The target was an XRE family transcriptional regulator from Lactococcus.

Target sequence: MKKTKLQIMREKADMTIEQLAMNALMIQVVELNRYYNSLENFECSVANTVELLEKREVNGMRDIENSNWEYVAQALGCSVDELVE

Starting nanobody, numbered sequentially along the chain: QVQLVESGGGSVQAGGSLRLSCAASGNTFYIYANGWFRQGPGKEREGVASIDSLEGSIYYTDSVKGRFTISQDNAKNTIYLQMNSLKPEDTAMYFCAGRQLTLDPSGKIEKLEYWGRGTQVTVSS

Co-folded model of the target and the binder:
């Protein structure tokens, strides 16, 4: 069974899906001044992002989907082009 | 691992100004909050000012409002405390602190705190 590009790049970076989700969100907090108003809201966003990434790791990322793939790529140290099927 | 190093302390007369710096090094990516604390002679450590980037808030203790300003320079991984109109009661060891997020082995978010060694501020009357 062929791994998706997302799975390949995540495993290459030696990250769990949870680490990738948290790192992608923390890029937005640190670099874009995104606010969550509480740690609990941030934790919910991490959990939602984990669920999304789990789905995309099986199904693949598509270029018509969420523009936030840039932050996932940045967390992995790669480009969006390397993640999109 | 994060290391915090304070500088800019010293002696000034009442009414003077000092700017404290706190340079962060190491794995600083996940630091979401920074603050300044102080401990005067024979007193407990107290919070002075903080920035929390996750909540989008800035805090000052009442005794320094209008006189002290916290700021940060993300390009230099440095936070500052501009202290104006200094009073003898501001005399203390000033510490920089930071809070960082990490994941434990089960994937649960944990908070870590890091502290600098402190820099002395002495305000003479």
């Amino acid at each position: 069974m062929k791994k998706t590009k997302l799975q390949i790049m995540r495993e290459k970076a030696d990250m769990t899906i949870e680490q990738l989700a948290m790192n992608a969100l923390m890029i937005q907090v640190v670099e874009l001044n995104r606010y969550y108003n509480s740690l609990e809201n941030f934790e919910c966003s991490v959990a939602n992002t984990v669920e999304l990434l789990e789905k995309r790791e099986v199904n693949g990322m598509r270029d018509i989907e969420n523009s936030n793939w840039e932050y996932v790529a940045q967390a992995l140290g790669c480009s969006v082009d390397e993640l999109v099927e | 691992q994060v290391q915090l190093v304070e500088s800019g302390g010293g002696s000034v007369q009442a009414g003077g100004s000092l700017r404290l710096s706190c340079a962060a090094s190491g794995n600083t990516f996940y630091i979401y909050a920074n603050g300044w604390f102080r401990q005067g002679p024979g007193k407990e450590r107290e919070g002075v000012a903080s920035i929390d980037s996750l909540e989008g808030s800035i805090y000052y203790t009442d005794s320094v409002k209008g006189r002290f300003t916290i700021s940060q320079d993300n390009a230099k991984n440095t936070i500052y405390l501009q202290m104006n109109s200094l009073k003898p009661e501001d005399t203390a060891m000033y510490f920089c602190a930071g809070r960082q997020l990490t994941l434990d082995p089960s994937g649960k978010i944990e908070k870590l705190e890091y502290w600098g060694r402190g820099t002395q501020v002495t305000v003479s009357s």

All structures and binding effects here came from computation, not from measurement.

Design 1 made the swaps I31->A/E55->D/I109->L, one in each CDR. The starting nanobody, the first reference, had no reliable pose, so the old residues had no assignable contacts. Relative to the reference, the swaps made the predicted interaction weaker. The pose remained uncertain, leaving no structural explanation.

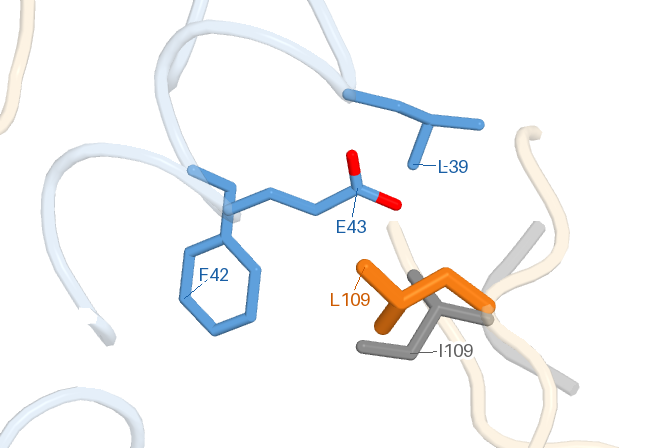
I109->L near target L39, F42 and E43, with the old binder overlaid on the new pose (old side chain gray, new orange, target residues blue). Only one of the repeated predictions is pictured each time, with dashes for its possible hydrogen bonds; the text follows the consensus of the predictions, so the two can differ.

Design 2 tried Y30->P in CDR1, where the tyrosine likewise had no established partner. The change was predicted to hurt binding. No dependable pose emerged, though losing an aromatic ring and restricting the backbone could both have mattered.

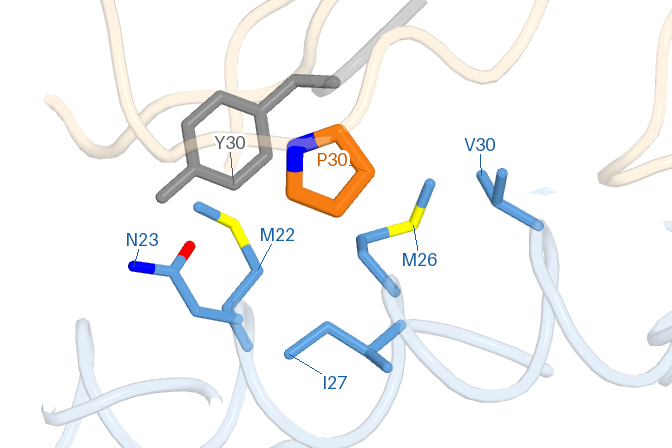
Y30->P with target M22, N23, M26, I27 and V30.

Design 3 tried E55->N, replacing a CDR2 glutamate whose contacts were undefined. The binder was a predicted hit comparable to the reference. N55 only grazed target Y35, Y36 and N37, so removing the charge was apparently not enough.

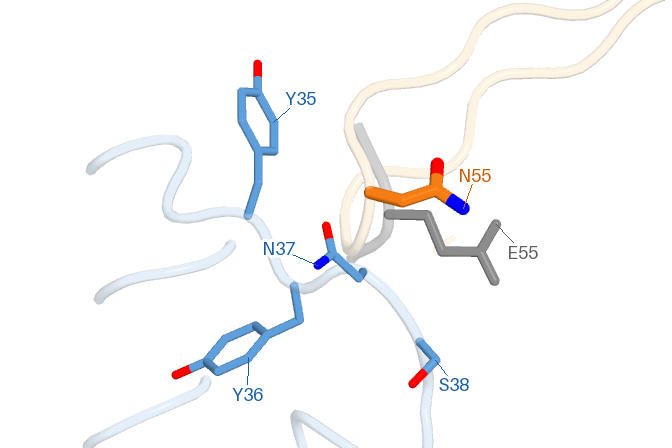
E55->N with target Y35, Y36, N37 and S38.

Design 4 swapped the same glutamate, E55->L. Relative to the reference, this made the modelled interaction stronger. The nanobody now had a defined pose, with L55 packed against S38 in a target loop. A nonpolar side chain probably settled against this loop more readily than an acid or amide. This became the reference.

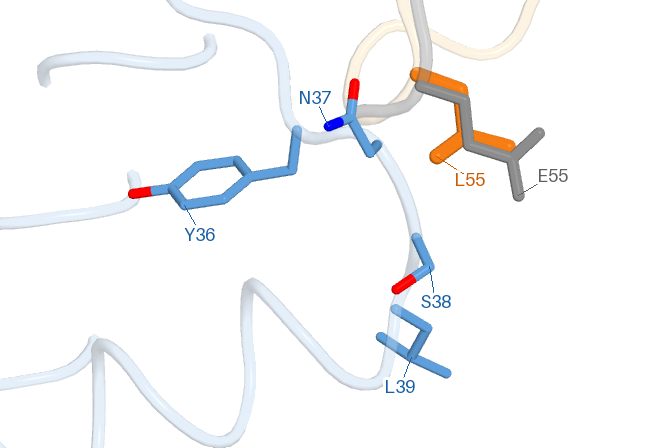
E55->L with target Y36, N37, S38 and L39.

Design 5 combined Y30->V/S53->I/G107->H. Binder Y30 had packed against target M22, N23 and M26 and hydrogen-bonded to N23. S53 in CDR2 had brushed target V29, R34 and Y35, and G107 in CDR3 had brushed target E18. The change was predicted to be neutral for binding. The valine kept only target M26, I53 made just light contacts, and binder L54 lost its packing on target V29, but H107 packed against and hydrogen-bonded to target E18. Gains and losses may have cancelled, and the reference stayed.

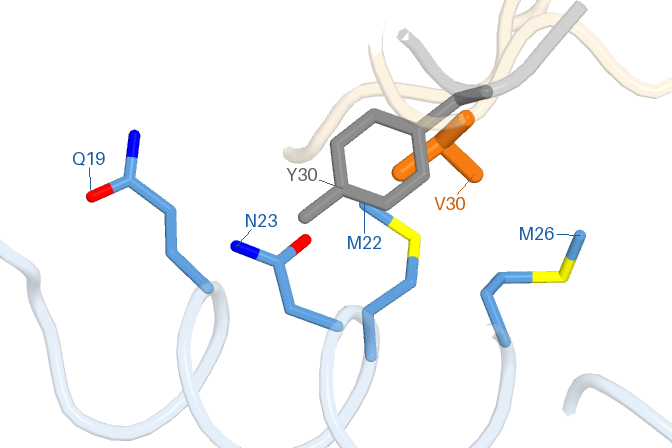
Y30->V with target Q19, M22, N23 and M26.

Design 6 tried G107->K alone, at the glycine that skimmed target E18. The binder was a weaker predicted hit than the reference. Its pose became uncertain, with no evidence for the salt bridge that a lysine near a glutamate might suggest. Contacts did not explain the loss.

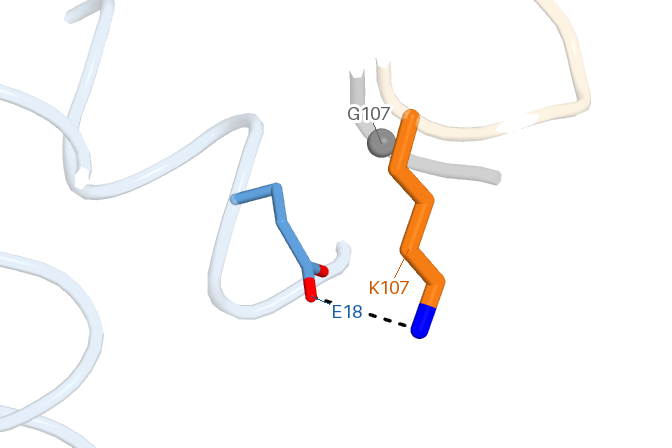
G107->K with target E18.

Design 7 combined F29->Q/L55->W/G56->Y. Binder F29 in CDR1 had packed against target N23, L55 had rested on target S38, and G56 had grazed target Y35. Relative to the reference, the swaps made the predicted interaction much weaker. No reliable pose remained. A polar residue at 29 or added bulk in CDR2 could have been responsible, but the effects were not separable.

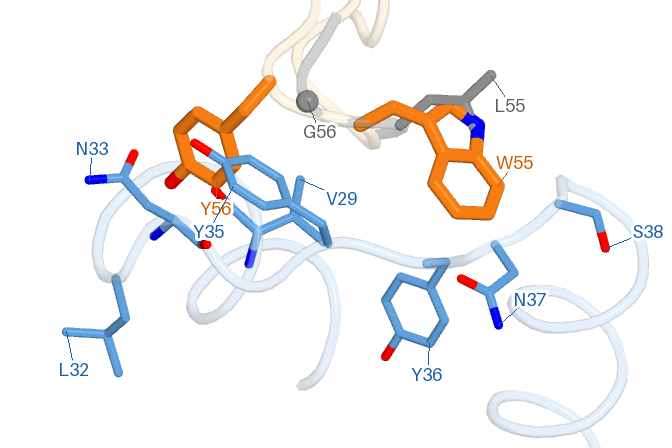
L55->W/G56->Y overlaid on the reference pose, with target V29, L32, N33 and Y35 through S38.

Design 8 tried L55->Y, again replacing the leucine that lay against target S38. The change was predicted to hurt binding. The binder could no longer be placed with confidence. Together with the earlier swaps here, this suggested that the site suited a medium aliphatic side chain better than a polar group or a large ring.

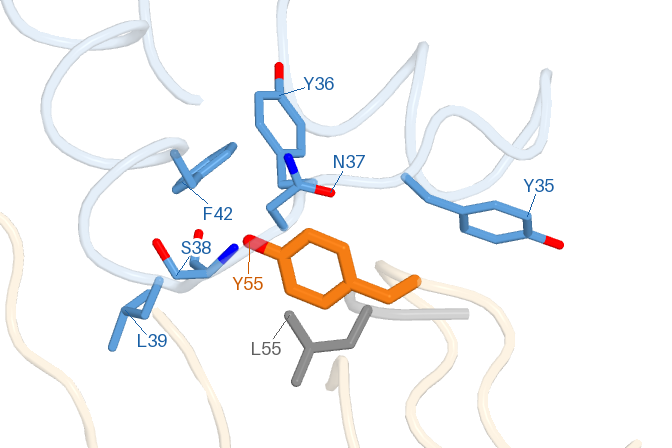
L55->Y overlaid on the reference pose, with target Y35 through L39 and F42.

Design 9 tried G56->L, at the glycine lightly touching target Y35. The binder was a weaker computed hit than the reference. The pose was again uncertain. A branched side chain may have fitted poorly in this version of CDR2, though no contacts were available to show it.

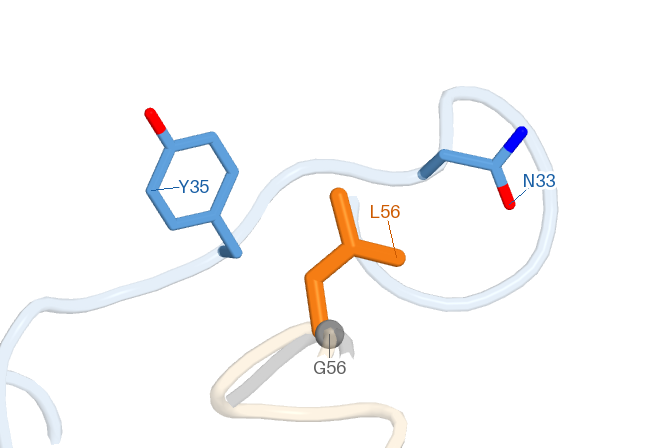
G56->L with target N33 and Y35.

Design 10 combined F29->L/N34->M/D52->N. Binder F29 had packed against target N23, while N34 in CDR1 and D52 in CDR2 had no consistent target contact. Relative to the reference, the swaps made the predicted interaction stronger. L29 reached both N23 and M26 on the target helix, and M34 and N52 still had no steady partner. Framework K76 gained hydrogen bonds to target N33 and the backbone of target V30, while binder L101 lost its packing on target L39. These distant changes suggested a small shift in how the nanobody sat, which could not be credited to one swap. All three were carried into the new reference.

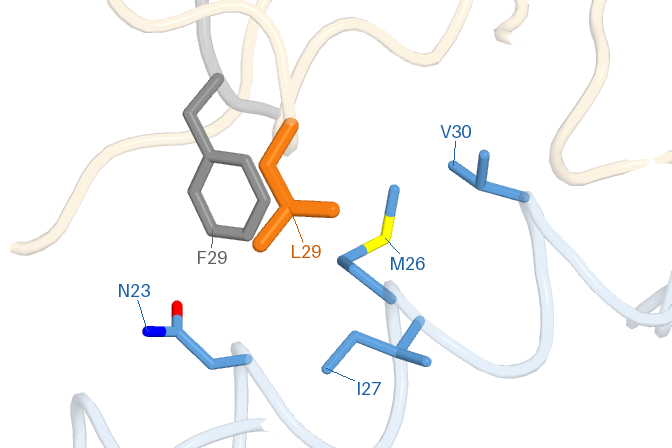
F29->L with target N23, M26, I27 and V30.

Design 11 combined L29->F/L54->Y/L101->F. Binder L29 had packed against target N23 and M26, and L101 in CDR3 against target F42. L54 in CDR2 had nestled among target V29, Y36, L39 and F42, with a backbone-to-backbone hydrogen bond to Y36. The change was predicted to hurt binding severely. The defined pose was lost. Phenylalanine at 29 had been compatible with a pose before, so crowding at 54 or 101 seemed the likelier cause.

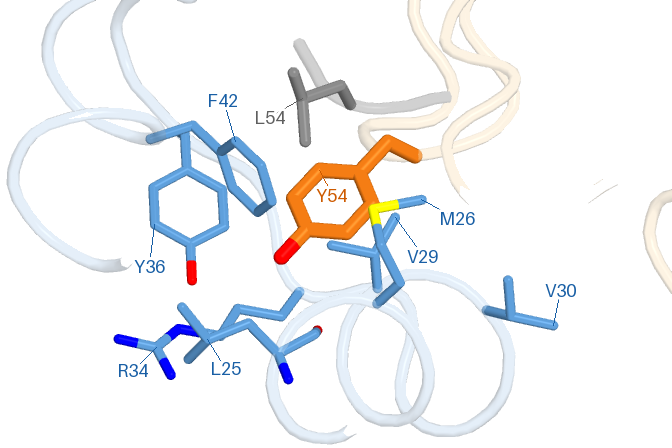
L54->Y overlaid on the reference pose, with target L25, M26, V29, V30, R34, Y36 and F42.

Design 12 combined Y30->L/L54->Y/L103->N. Binder Y30 had supplied packing and the hydrogen bond to target N23, L54 had occupied its hydrophobic site, and L103 in CDR3 had lain against target E18, Q19 and M22. The binder was a far weaker predicted hit than the reference. It had no reliable pose. The swap shared with design 11, L54->Y, was a natural suspect, but it was never tested alone, and the other swaps also altered contacting side chains.

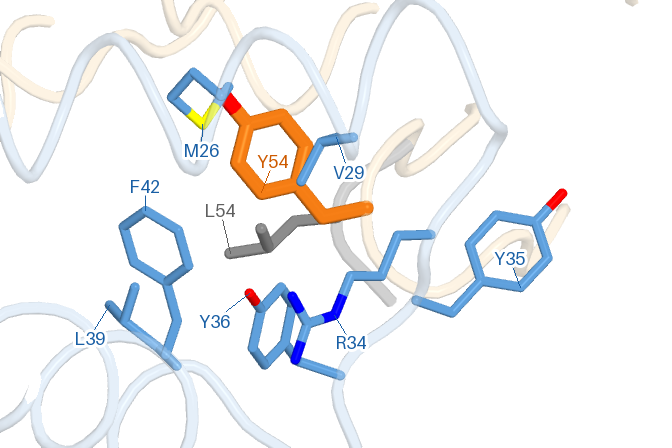
L54->Y overlaid on the reference pose, with target M26, V29, R34, Y35, Y36, L39 and F42.

Design 13 tried I109->N in CDR3, where the isoleucine had packed against target M22, E43 and V46. Relative to the reference, this made the modelled interaction much weaker. The binder no longer docked in a dependable way. An amide was probably a poor cover for the nonpolar surface of target M22 and V46, since burying it costs hydrogen bonds to water.

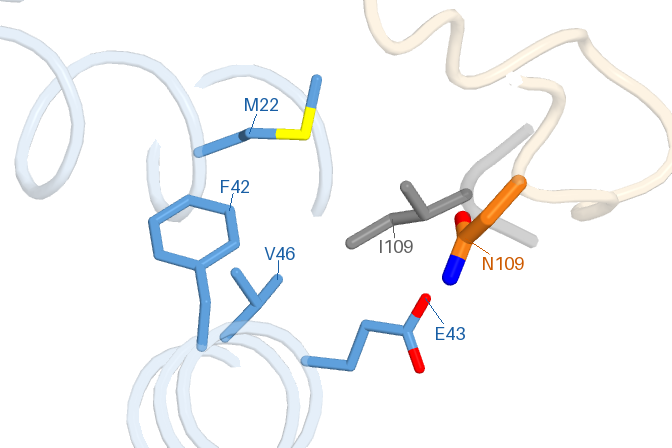
I109->N overlaid on the reference pose, with target M22, F42, E43 and V46.

Design 14 tried L29->I, at the leucine resting on target N23 and M26. The change was predicted to be neutral for binding. I29 packed against target I27 instead, suggesting that this helix face accepted either aliphatic shape. The reference kept leucine.

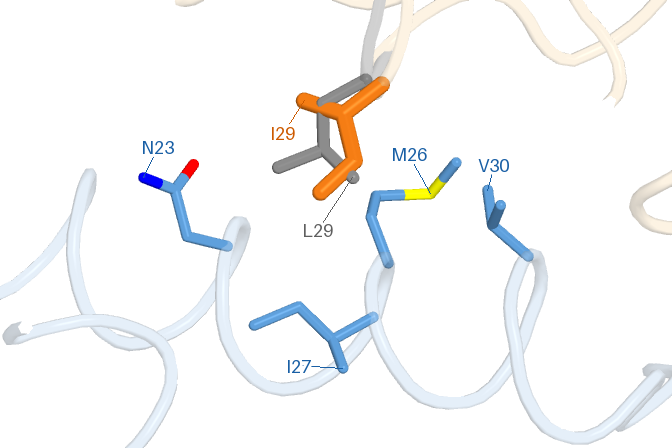
L29->I with target N23, M26, I27 and V30.

Design 15 combined S53->H/G56->Y/L112->E. Binder S53 had brushed target V29, R34 and Y35, G56 had grazed target Y35, and L112 in CDR3 had no consistent target contact. The binder was a far stronger predicted hit than the reference. Y56 packed against target Y35, and binder L55 gained packing on target Y36. H53 kept the same light contacts as serine, and E112 had no steady partner. Ring-to-ring packing at 56 was a plausible contributor, although no design isolated it. The same swap had appeared in design 7, so its value may have depended on its neighbors. This became the reference, with all three swaps retained.

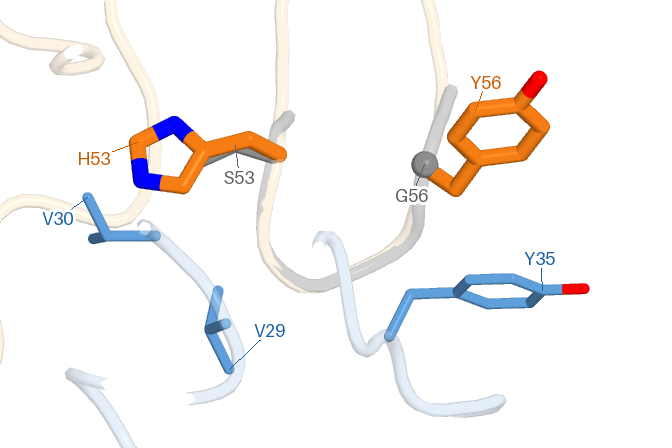
S53->H/G56->Y with target V29, V30 and Y35.

Design 16 combined A33->D/D104->S/K111->T. Binder A33 in CDR1 and D104 in CDR3 had no consistent target contact, while K111 in CDR3 had packed against target L39. Relative to the reference, the swaps made the predicted interaction neither stronger nor weaker. None of the new residues touched the target steadily, so the lysine's contact appeared dispensable, at least in this combination. The swaps were not kept.

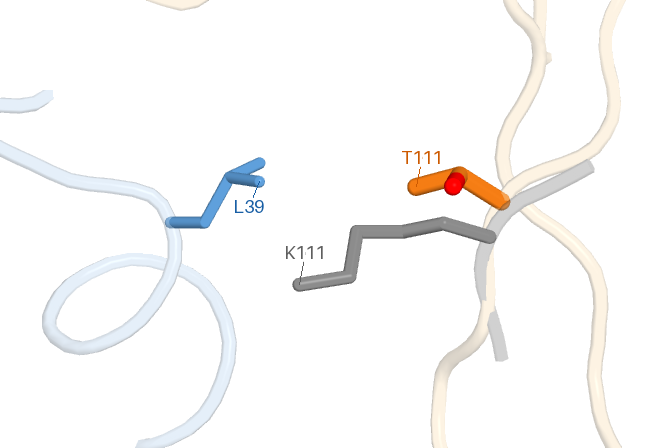
K111->T with target L39.

Design 17 tried H53->G, at the histidine lightly touching target V29, R34 and Y35. The change was predicted to hurt binding greatly. G53 brushed the same residues, and binder K76 gained a hydrogen bond to the backbone of target V29, but binder L55 lost its packing on target Y36. Direct contacts at 53 did not explain so large a drop. Histidine may have supported the shape of CDR2, which a flexible glycine could not do.

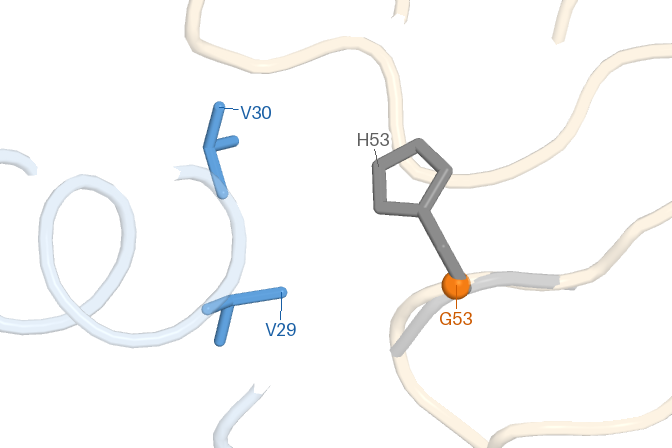
H53->G with target V29 and V30.

Design 15 was the best overall, with a confidently modelled interface and far better predicted binding than the start. It carried F29->L/N34->M/D52->N/S53->H/E55->L/G56->Y/L112->E.

Final sequence: QVQLVESGGGSVQAGGSLRLSCAASGNTLYIYAMGWFRQGPGKEREGVASINHLLYSIYYTDSVKGRFTISQDNAKNTIYLQMNSLKPEDTAMYFCAGRQLTLDPSGKIEKEEYWGRGTQVTVSS

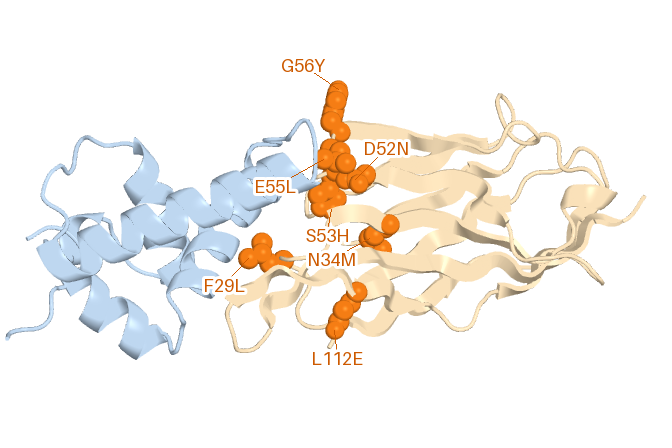
The whole final complex, with the target in pale blue, the binder in pale orange and side chains that differ from the start as orange spheres.

The predictions favored a binder that covered the target's helices and intervening loop mostly with aliphatic side chains, plus a few tyrosines and hydrogen bonds. In CDR2, they favored leucine at 54 against target V29, Y36 and F42, with its backbone bonded to Y36, and leucine at 55 against target Y36 and S38. These were flanked by histidine at 53 and tyrosine at 56, the latter on target Y35. In CDR1, leucine or isoleucine suited position 29 along the target face bearing N23, M26 and I27, while binder Y30 hydrogen-bonded to target N23 and binder Y32 lay against target L39. In CDR3, L101, L103 and I109 surrounded target M22 and reached target F42, E18 and Q19, and E43 and V46, respectively. Framework K76 added hydrogen bonds to target N33 and the V30 backbone.

Single swaps in the binder argued most strongly against asparagine at 109 and glycine at 53, and also against proline at 30, tyrosine at 55, leucine at 56 and lysine at 107. Larger rings at 54 and 101 and asparagine at 103 looked unfavorable too, although that prediction rested only on combined swaps.